Shaping a nanobody against a PAS domain

The target was a PAS domain-containing protein from the Patescibacteria group, of which the sequence used may be only one domain. The binder was a nanobody, numbered here sequentially along its chain rather than by an antibody scheme. All structures and outcomes below were predicted by computation, and none was measured in an experiment.

Target sequence: MAEDTHHEHLIKELTQLLEPVLTGSPQAVYLYLDDTHKACNQKFADLIGYTSPEEWVANENPIDDVDEEDQERTVKAYMNASTNLKASEEKINLVKKDGEKISVEVIFVPLSYRNEIFVLHFIERR

Starting nanobody: QVQLQESGGGLVQPGGSLRLSCAASGTTIENGHLGWYRQAPGKERELVASIFAHDLTYYAESVEGRFTISRDNVKNTLYLQMNSLKPEDTAMYYCRDHSRGSWGQGTQVTVSS

Modelled complex:
Amino acid sequence: MAEDTHHEHLIKELTQLLEPVLTGSPQAVYLYLDDTHKACNQKFADLIGYTSPEEWVANENPIDDVDEEDQERTVKAYMNASTNLKASEEKINLVKKDGEKISVEVIFVPLSYRNEIFVLHFIERR
Amino acid sequence: QVQLQESGGGLVQPGGSLRLSCAASGTTIENGHLGWYRQAPGKERELVASIFAHDLTYYAESVEGRFTISRDNVKNTLYLQMNSLKPEDTAMYYCRDHSRGSWGQGTQVTVSS
């Protein structure tokens, strides 16, 4: 209960601090703490066929945005980033809201903020 | 209100096995991101294992091959099967619901000859 409110404050604060990256990046970008505390720029929402960042954030199962064949590899990259603070790059397929598969390169970048580890994702269509 | 209650800890000899349980209420664990963490005296809490949607799993290097995370959606319970236990596995073990950031109270595992 209190931890959920804490995570809500953290994602809001970090999103504000990272606004120059989210709005200024030529790439699709999303920031992830957990399935219910995340953020993205409009370029990411557009990339996967959502109307807005808010619509994507409301989806509490974001792993389903990754092609089933690539889900295990994606989870391992995220966990290695979030637990071992290791940045990495993966070439995976995403699944848009309408079911279309797209090939992307994702860079996983861990960052520490107020004793929590967030993973920033930079995504470029291939 | 999410509540997580761990059980199954205890004293065991090196090489032994234990199965930890984490009963959840106020949330469903089906397809959720959940994990087991541990904290030894004087050390920071560290990840042991996680389970994600579609039962995708991740294990810390120190336990891979010895521990198995699983869940029972009917009982709404997360498990950690711990085999080939070592003294370095001695710790308080915690269940966490990552989607909500909730923690259980913990169960003690002590591996001692």

The site on the target centered on a helical surface running from Ile63 to Asn84, with the loop residue Asn61, the strand around Asp34 and the N-terminal helix nearby. At the start, the binder's CDR2 lay along this surface: Phe52 against target Val75 and Met79, Leu56 against target Gln71 and Glu72, and Tyr58 against target Lys76 and Met79, while His54 hydrogen-bonded to target Asp64. Each trial mutated the best nanobody so far, called the reference, and was compared with it.

Trial 1 made His54Lys + Arg100Gln, and predicted affinity increased. Lys54 replaced the histidine's hydrogen bond to target Asp64 with a salt bridge and packed against target Ile63 and Gln71. In CDR3, Gln100 gave up the arginine's salt bridge to target Glu60, and framework Leu47 lost touch with target Thr83. The new charge pair may have outweighed these losses, though the mutations were not tested separately. This variant became the reference.

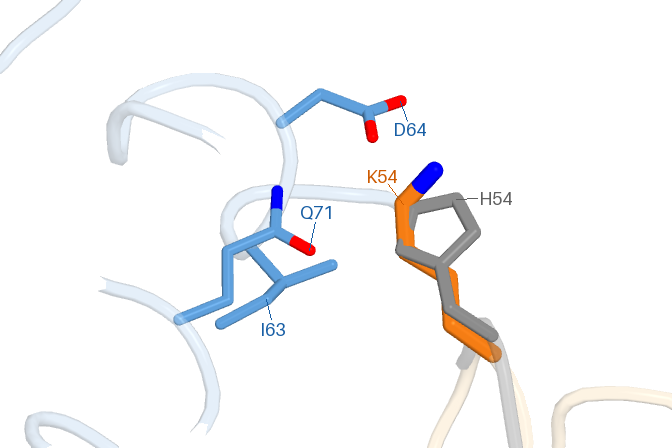
His54Lys beside target Ile63, Asp64 and Gln71, with the old side chain in gray, the new one in orange and target residues in blue. In every panel, a dashed line is a polar contact in that particular model; only those that persist from model to model count as bonds in the text.

In trial 2, Ala53Phe + Leu56Trp + Gly101Lys was computed to be strongly unfavorable. Leu56 had been nestled among target Ile63, Gln71, Glu72 and Val75, whereas Ala53 and Gly101 had only grazed the target. The variant could not be placed reliably, so crowding by two new rings in CDR2 was only a guess at the cause.

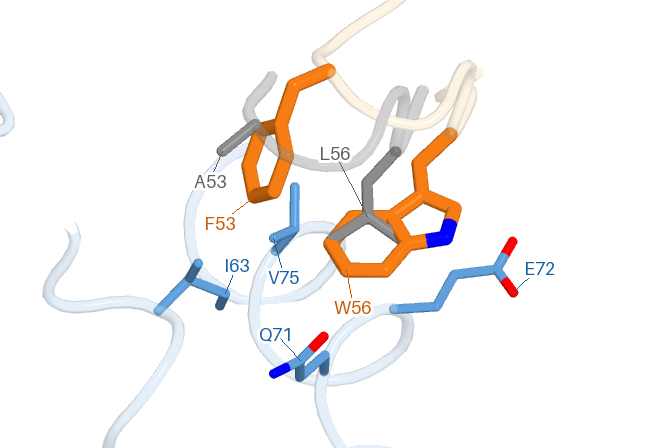
Leu56Trp and Ala53Phe with target Ile63, Gln71, Glu72 and Val75.

Trial 3 introduced Leu56Gln + Tyr58Arg + Arg96Pro, and predicted affinity fell sharply. The nanobody bound in a different orientation. Arg58 left the tyrosine's place on target Lys76, Met79 and Asn80 for target Asp64 and Gln71, and Gln56 moved to target Asn61 and Asp64. Pro96 touched target Thr83, where the arginine had paired with target Glu116. The new polar bonds apparently did not make up for the lost packing along the helix.

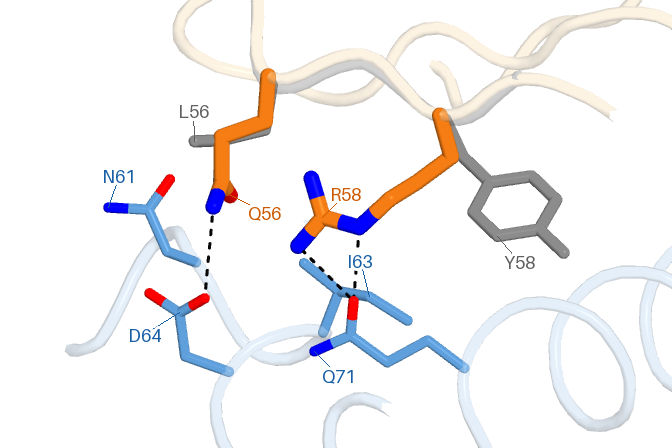
Tyr58Arg and Leu56Gln in superimposed binders, with target Asn61, Ile63, Asp64 and Gln71.

Ser50Ala + Leu56Trp + Tyr58Phe + Gly101Glu, in trial 4, was computed to be unfavorable. Phe58 kept the tyrosine's packing but, lacking a hydroxyl, lost the hydrogen bond to target Asn80. Trp56 hydrogen-bonded to target Gln71 yet no longer packed on target Ile63 or Val75. Glu101 gained a hydrogen bond to target His7, and Ala50, like the serine, only skimmed target Met79. The losses in CDR2 probably exceeded the gains.

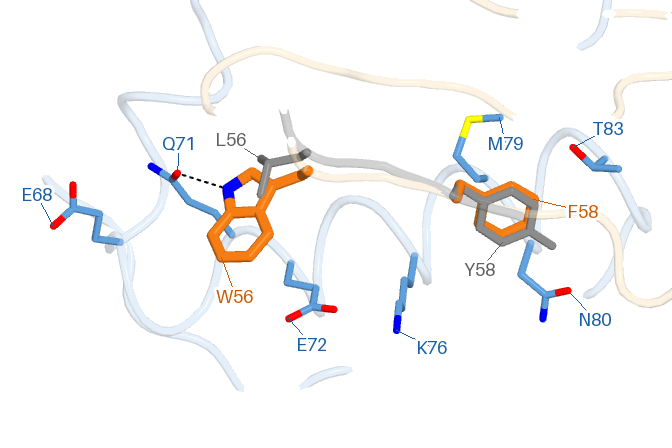
Leu56Trp and Tyr58Phe with target Gln71, Glu72, Lys76, Met79 and Asn80.

With Lys54Leu + Ser99His in trial 5, predicted affinity decreased greatly. Leucine could not form the salt bridge to target Asp64 and lay on target Gln71, Glu72 and Val75 instead. His99 packed on target Thr36 and made a backbone hydrogen bond to it, where the serine had made only glancing contacts, but Tyr58 came away from target Lys76 and Met79. A polar partner for the aspartate may have helped keep CDR2 seated.

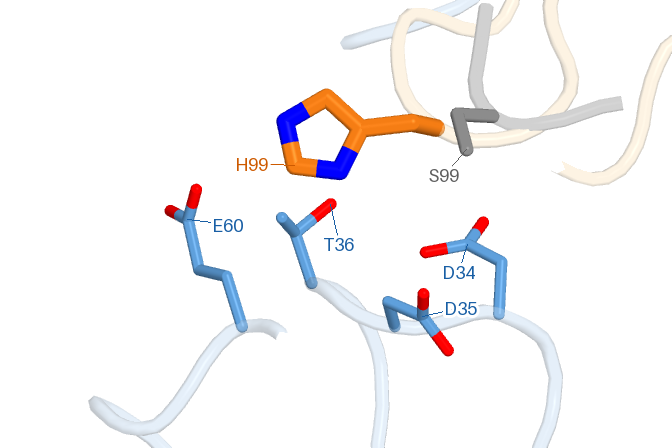
Ser99His with target Asp34, Asp35, Thr36 and Glu60.

Trial 6 combined Phe52Trp + Ala53Arg + Lys54His + Gly101Tyr, and predicted affinity increased greatly. Trp52 set a larger ring on the hydrophobic patch that phenylalanine had covered, target Val75, Tyr78 and Met79. Where alanine had hardly reached target Ile63, Arg53 packed on it, hydrogen-bonded to target Asn61 and formed a salt bridge with target Asp64. His54 traded the lysine's salt bridge for a hydrogen bond, so this aspartate now had two partners. Tyr101 filled space that glycine had left, packing on target Glu3 and His7 and hydrogen-bonding to target Asp34. Leu47 also returned to target Thr83. No single mutation could be credited, and all four went into the new reference.

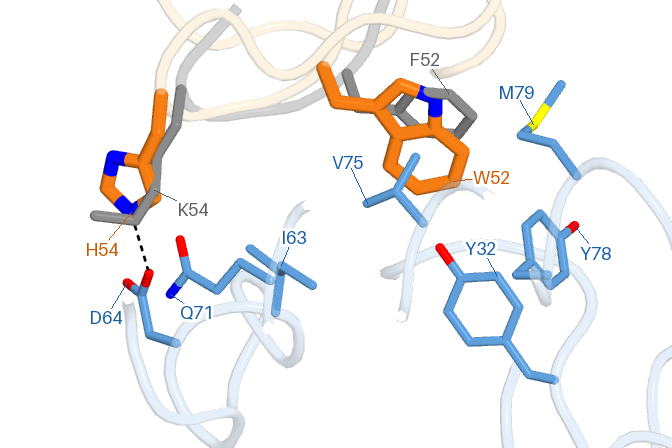
Phe52Trp and Lys54His with target Asp64, Val75, Tyr78 and Met79.

In trial 7, His33Asn + Ser50Thr + His98Arg was computed to be favorable. His98 had made no lasting contact, but Arg98 packed against target Met79, as the long aliphatic stem of an arginine can. Thr50 brushed that methionine just as serine had, and Asn33 in CDR1 lost the histidine's faint contact with it. Added cover for the methionine was a plausible explanation, though not an isolated one. The three mutations were carried forward.

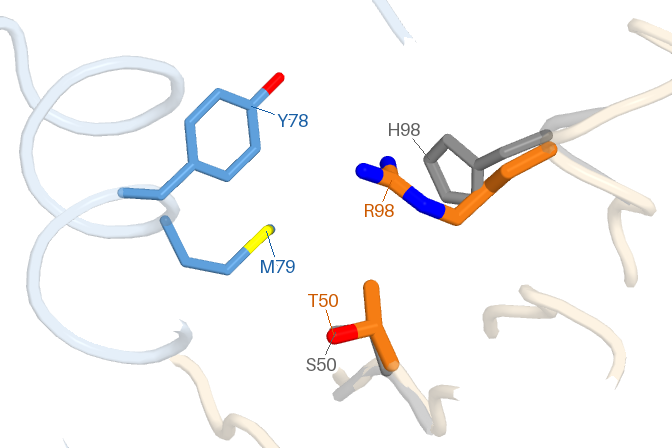
His98Arg and Ser50Thr with target Tyr78 and Met79.

Predicted affinity dropped steeply for Leu56Phe + Tyr58Thr + Gln100Arg in trial 8. No dependable binding mode emerged. In the reference, Leu56 sat on target Gln71, Glu72 and Val75, and Tyr58 spanned target Lys76, Met79 and Asn80 while hydrogen-bonding to target Asn80 and Asn84. Threonine was probably too short for that role. Gln100 had no steady contact to lose.

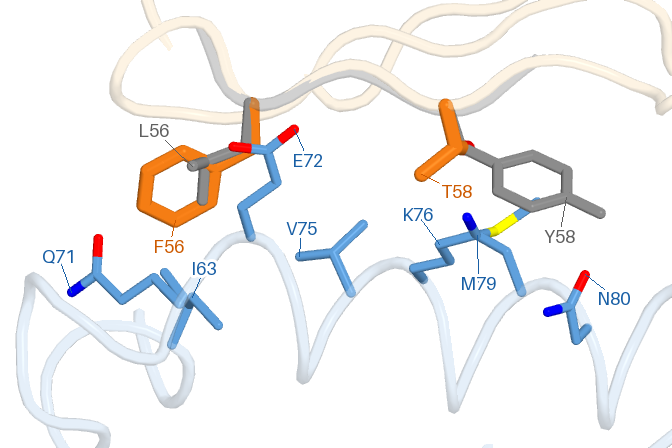
Tyr58Thr and Leu56Phe laid onto the reference complex, with target Gln71, Glu72, Val75, Lys76, Met79 and Asn80.

Trial 9 changed only CDR3, with Arg98Tyr + Tyr101Leu, and was computed to be highly unfavorable. Tyr98 did not take over the arginine's contact with target Met79. Leu101 packed on target Glu3, Asp4 and His7 but had no group with which to hydrogen-bond to target Asp34. A new bond from Asn33 to target Asp35 seemingly could not compensate.

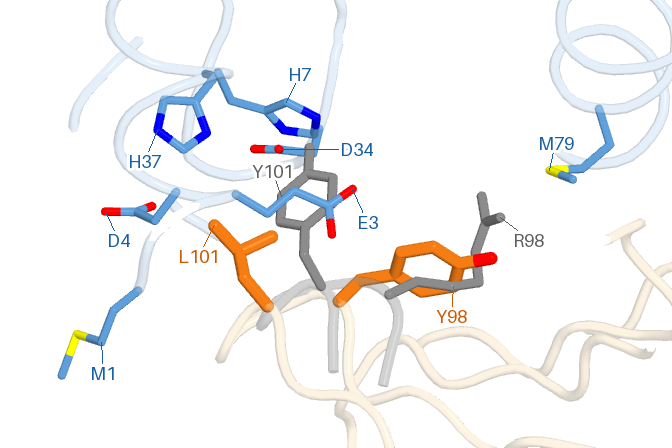
Tyr101Leu and Arg98Tyr with target Glu3, Asp4, His7, Asp34 and Met79.

Arg53Asn + Tyr58Ile + Tyr101His, in trial 10, brought a large decrease in predicted affinity. The nanobody shifted on the target. Asn53 still hydrogen-bonded to target Asn61, but this shorter, neutral residue lost the salt bridge to target Asp64. Ile58 slid toward target Glu72 and Val75, giving up both asparagine hydrogen bonds. His101 kept the contacts with target His7 and Asp34, which suggested that the cost lay more in CDR2.

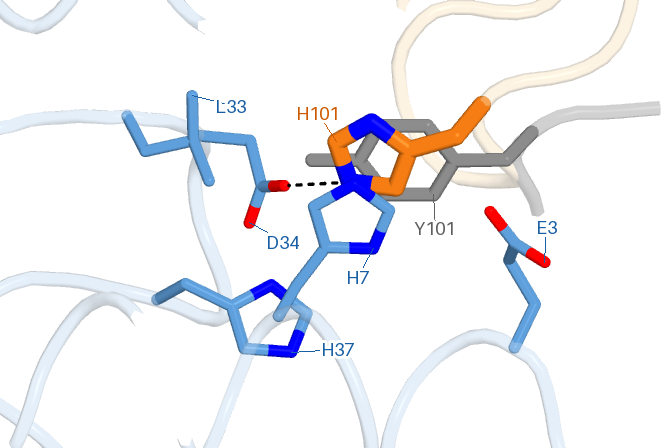
Tyr101His with target His7, Leu33 and Asp34.

For trial 11 the mutations were Arg53Phe + Tyr58Lys + Tyr101His, and the computed effect was strongly unfavorable. The nanobody adopted another binding mode. Phe53 left target Asn61 and Asp64 for target Gln71, Glu72 and Val75, Lys58 hydrogen-bonded to target Ser82, and His101 moved to target Thr36 and Glu60. The same histidine had held target Asp34 in trial 10, so its contacts appeared to depend on how CDR2 sat.

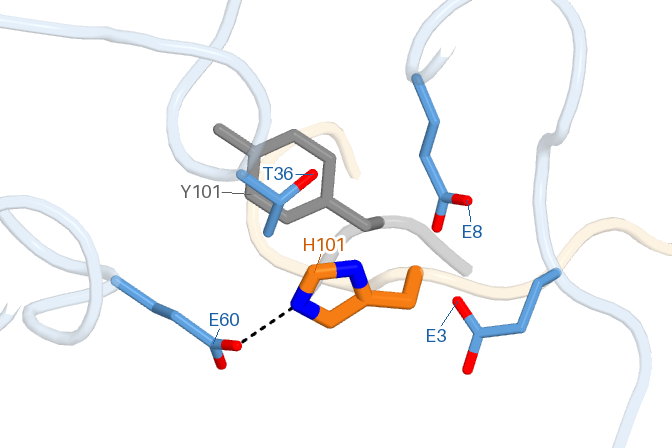
Tyr101His in superimposed binders, with target Glu3, Glu8, Thr36 and Glu60.

Trial 12 tested Trp52Gln + Arg98Ser, and predicted affinity decreased markedly. Gln52 only grazed target Val75 and Met79, where the indole had packed on both and on target Tyr78. Ser98 lost the arginine's contact with the same methionine. Two smaller polar side chains probably left the hydrophobic patch poorly covered, at a cost that a new salt bridge from Arg96 to target Glu3 did not repay.

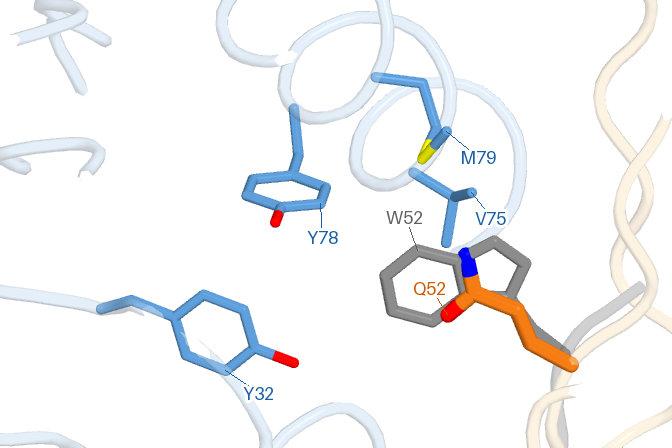
Trp52Gln with target Tyr32, Val75, Tyr78 and Met79.

In trial 13, Arg53Tyr + Leu56Asn + Tyr58His + Tyr101Gly was computed to be very unfavorable. The prediction settled on no credible complex. The four replaced residues had held target Asp64, the helix from Gln71 to Asn84, and Asp34, so the loss could not be traced to any one of them.

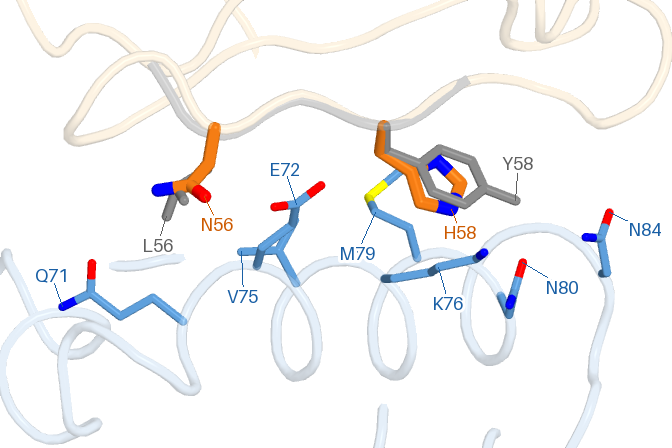
Tyr58His and Leu56Asn laid onto the reference complex, with target Gln71, Glu72, Val75, Lys76, Met79, Asn80 and Asn84.

Tyr58Asn + Arg98Gln + Tyr101Phe lowered predicted affinity substantially in trial 14. The binder shifted, and Asn58, though polar, made neither of the tyrosine's bonds to target Asn80 and Asn84. Gln98 turned toward target Tyr32 and Asp34, so that it left target Met79, as did Trp52. Phe101, without a hydroxyl, lost target Asp34 and packed on target His6. Both reach and hydrogen bonding seemed to matter for the two tyrosines.

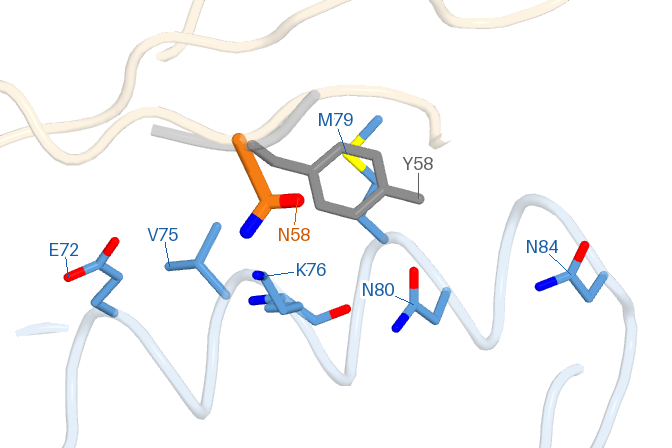
Tyr58Asn with target Val75, Lys76, Met79, Asn80 and Asn84.

Trial 15 paired Leu56Phe + Tyr101Gly, with a large decrease in predicted affinity. Phe56 stayed on target Gln71 and Glu72 but missed target Val75, as tryptophan had in trial 4, hinting that a flat ring fitted here less well than branched leucine. Gly101 had no side chain to hold target His7 and Asp34, and Tyr58 lost its bond to target Asn84.

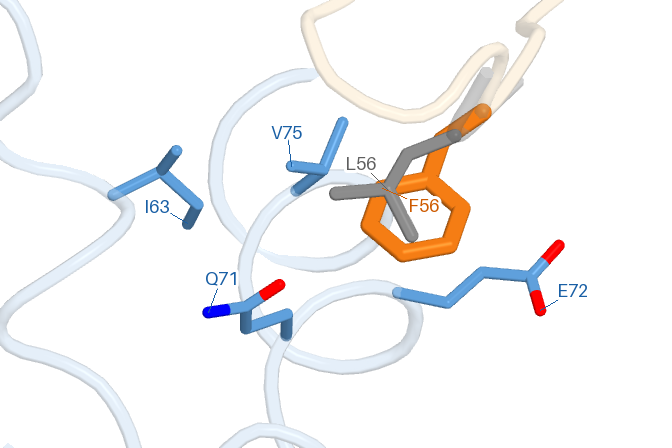
Leu56Phe with target Ile63, Gln71, Glu72 and Val75.

Trp52Tyr + Tyr101Gly, in trial 16, was computed to be strongly unfavorable. Tyr52 left the hydrophobic patch for target Ile63 and Asp35, hydrogen-bonding to the latter, and Gly101 barely reached the target. As the nanobody shifted, Arg53 lost its salt bridge to target Asp64. Phenylalanine had sat on the patch in earlier designs, so the added hydroxyl may have drawn the ring away, although the missing Tyr101 could also have loosened the complex.

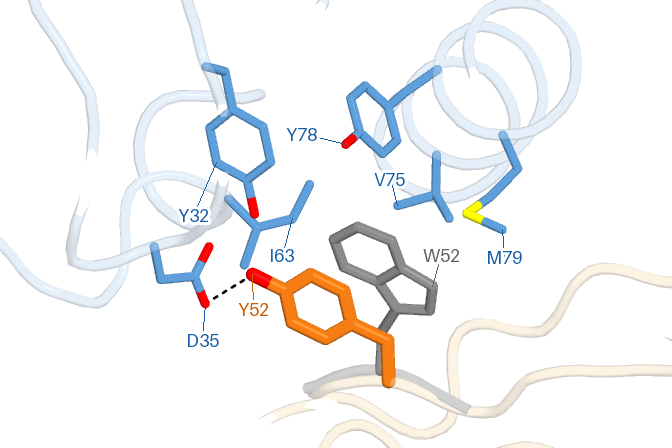
Trp52Tyr with target Asp35, Ile63, Val75, Tyr78 and Met79.

Trial 17 made Thr50Glu + His54Asn + Leu56Phe + Arg98Ile, and predicted affinity fell greatly. The mutations put a negative charge near target Met79 and replaced residues that had contacted target Asp64, Val75 and Met79. With no trustworthy structure for the variant, the contacts could not explain the result.

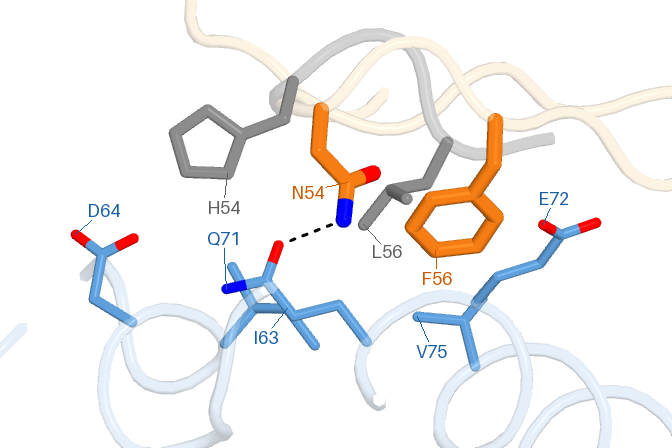
Leu56Phe and His54Asn with target Ile63, Asp64, Gln71, Glu72 and Val75.

The best design overall was the one from trial 7, with a confidently modelled interface and a much higher predicted affinity than the start. It carried His33Asn + Ser50Thr + Phe52Trp + Ala53Arg + His98Arg + Arg100Gln + Gly101Tyr, with position 54 back at its original histidine.

Final nanobody: QVQLQESGGGLVQPGGSLRLSCAASGTTIENGNLGWYRQAPGKERELVATIWRHDLTYYAESVEGRFTISRDNVKNTLYLQMNSLKPEDTAMYYCRDRSQYSWGQGTQVTVSS

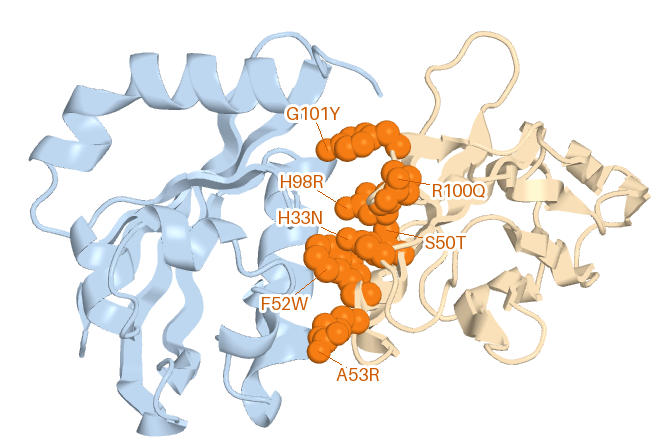
The final complex, with the target in pale blue, the binder in pale orange and side chains that differ from the start as orange spheres.

Since mutations always came in groups, preferences at single positions remained inferences. The predictions favored an interface carried mainly by CDR2. They favored a large, mostly nonpolar ring, Trp52, on target Val75, Tyr78 and Met79, and a long cation, Arg53, joining the hydrogen-bond donor His54 at target Asp64. Along the helix they favored the branched aliphatic Leu56 on target Gln71, Glu72 and Val75, and Tyr58, whose ring packed on target Lys76 and Met79 while it hydrogen-bonded to target Asn80 and Asn84. In CDR3 they favored the long side chain of Arg98 on target Met79 and a hydrogen-bonding ring, Tyr101, at target His7 and Asp34.

They disfavored designs with glutamine or tyrosine at binder position 52, a neutral replacement for Arg53, leucine at 54, an aromatic or polar residue at 56, or any tested substitute for Tyr58 or Tyr101. New polar contacts elsewhere were not computed to make up for pulling CDR2 off its place on the helix.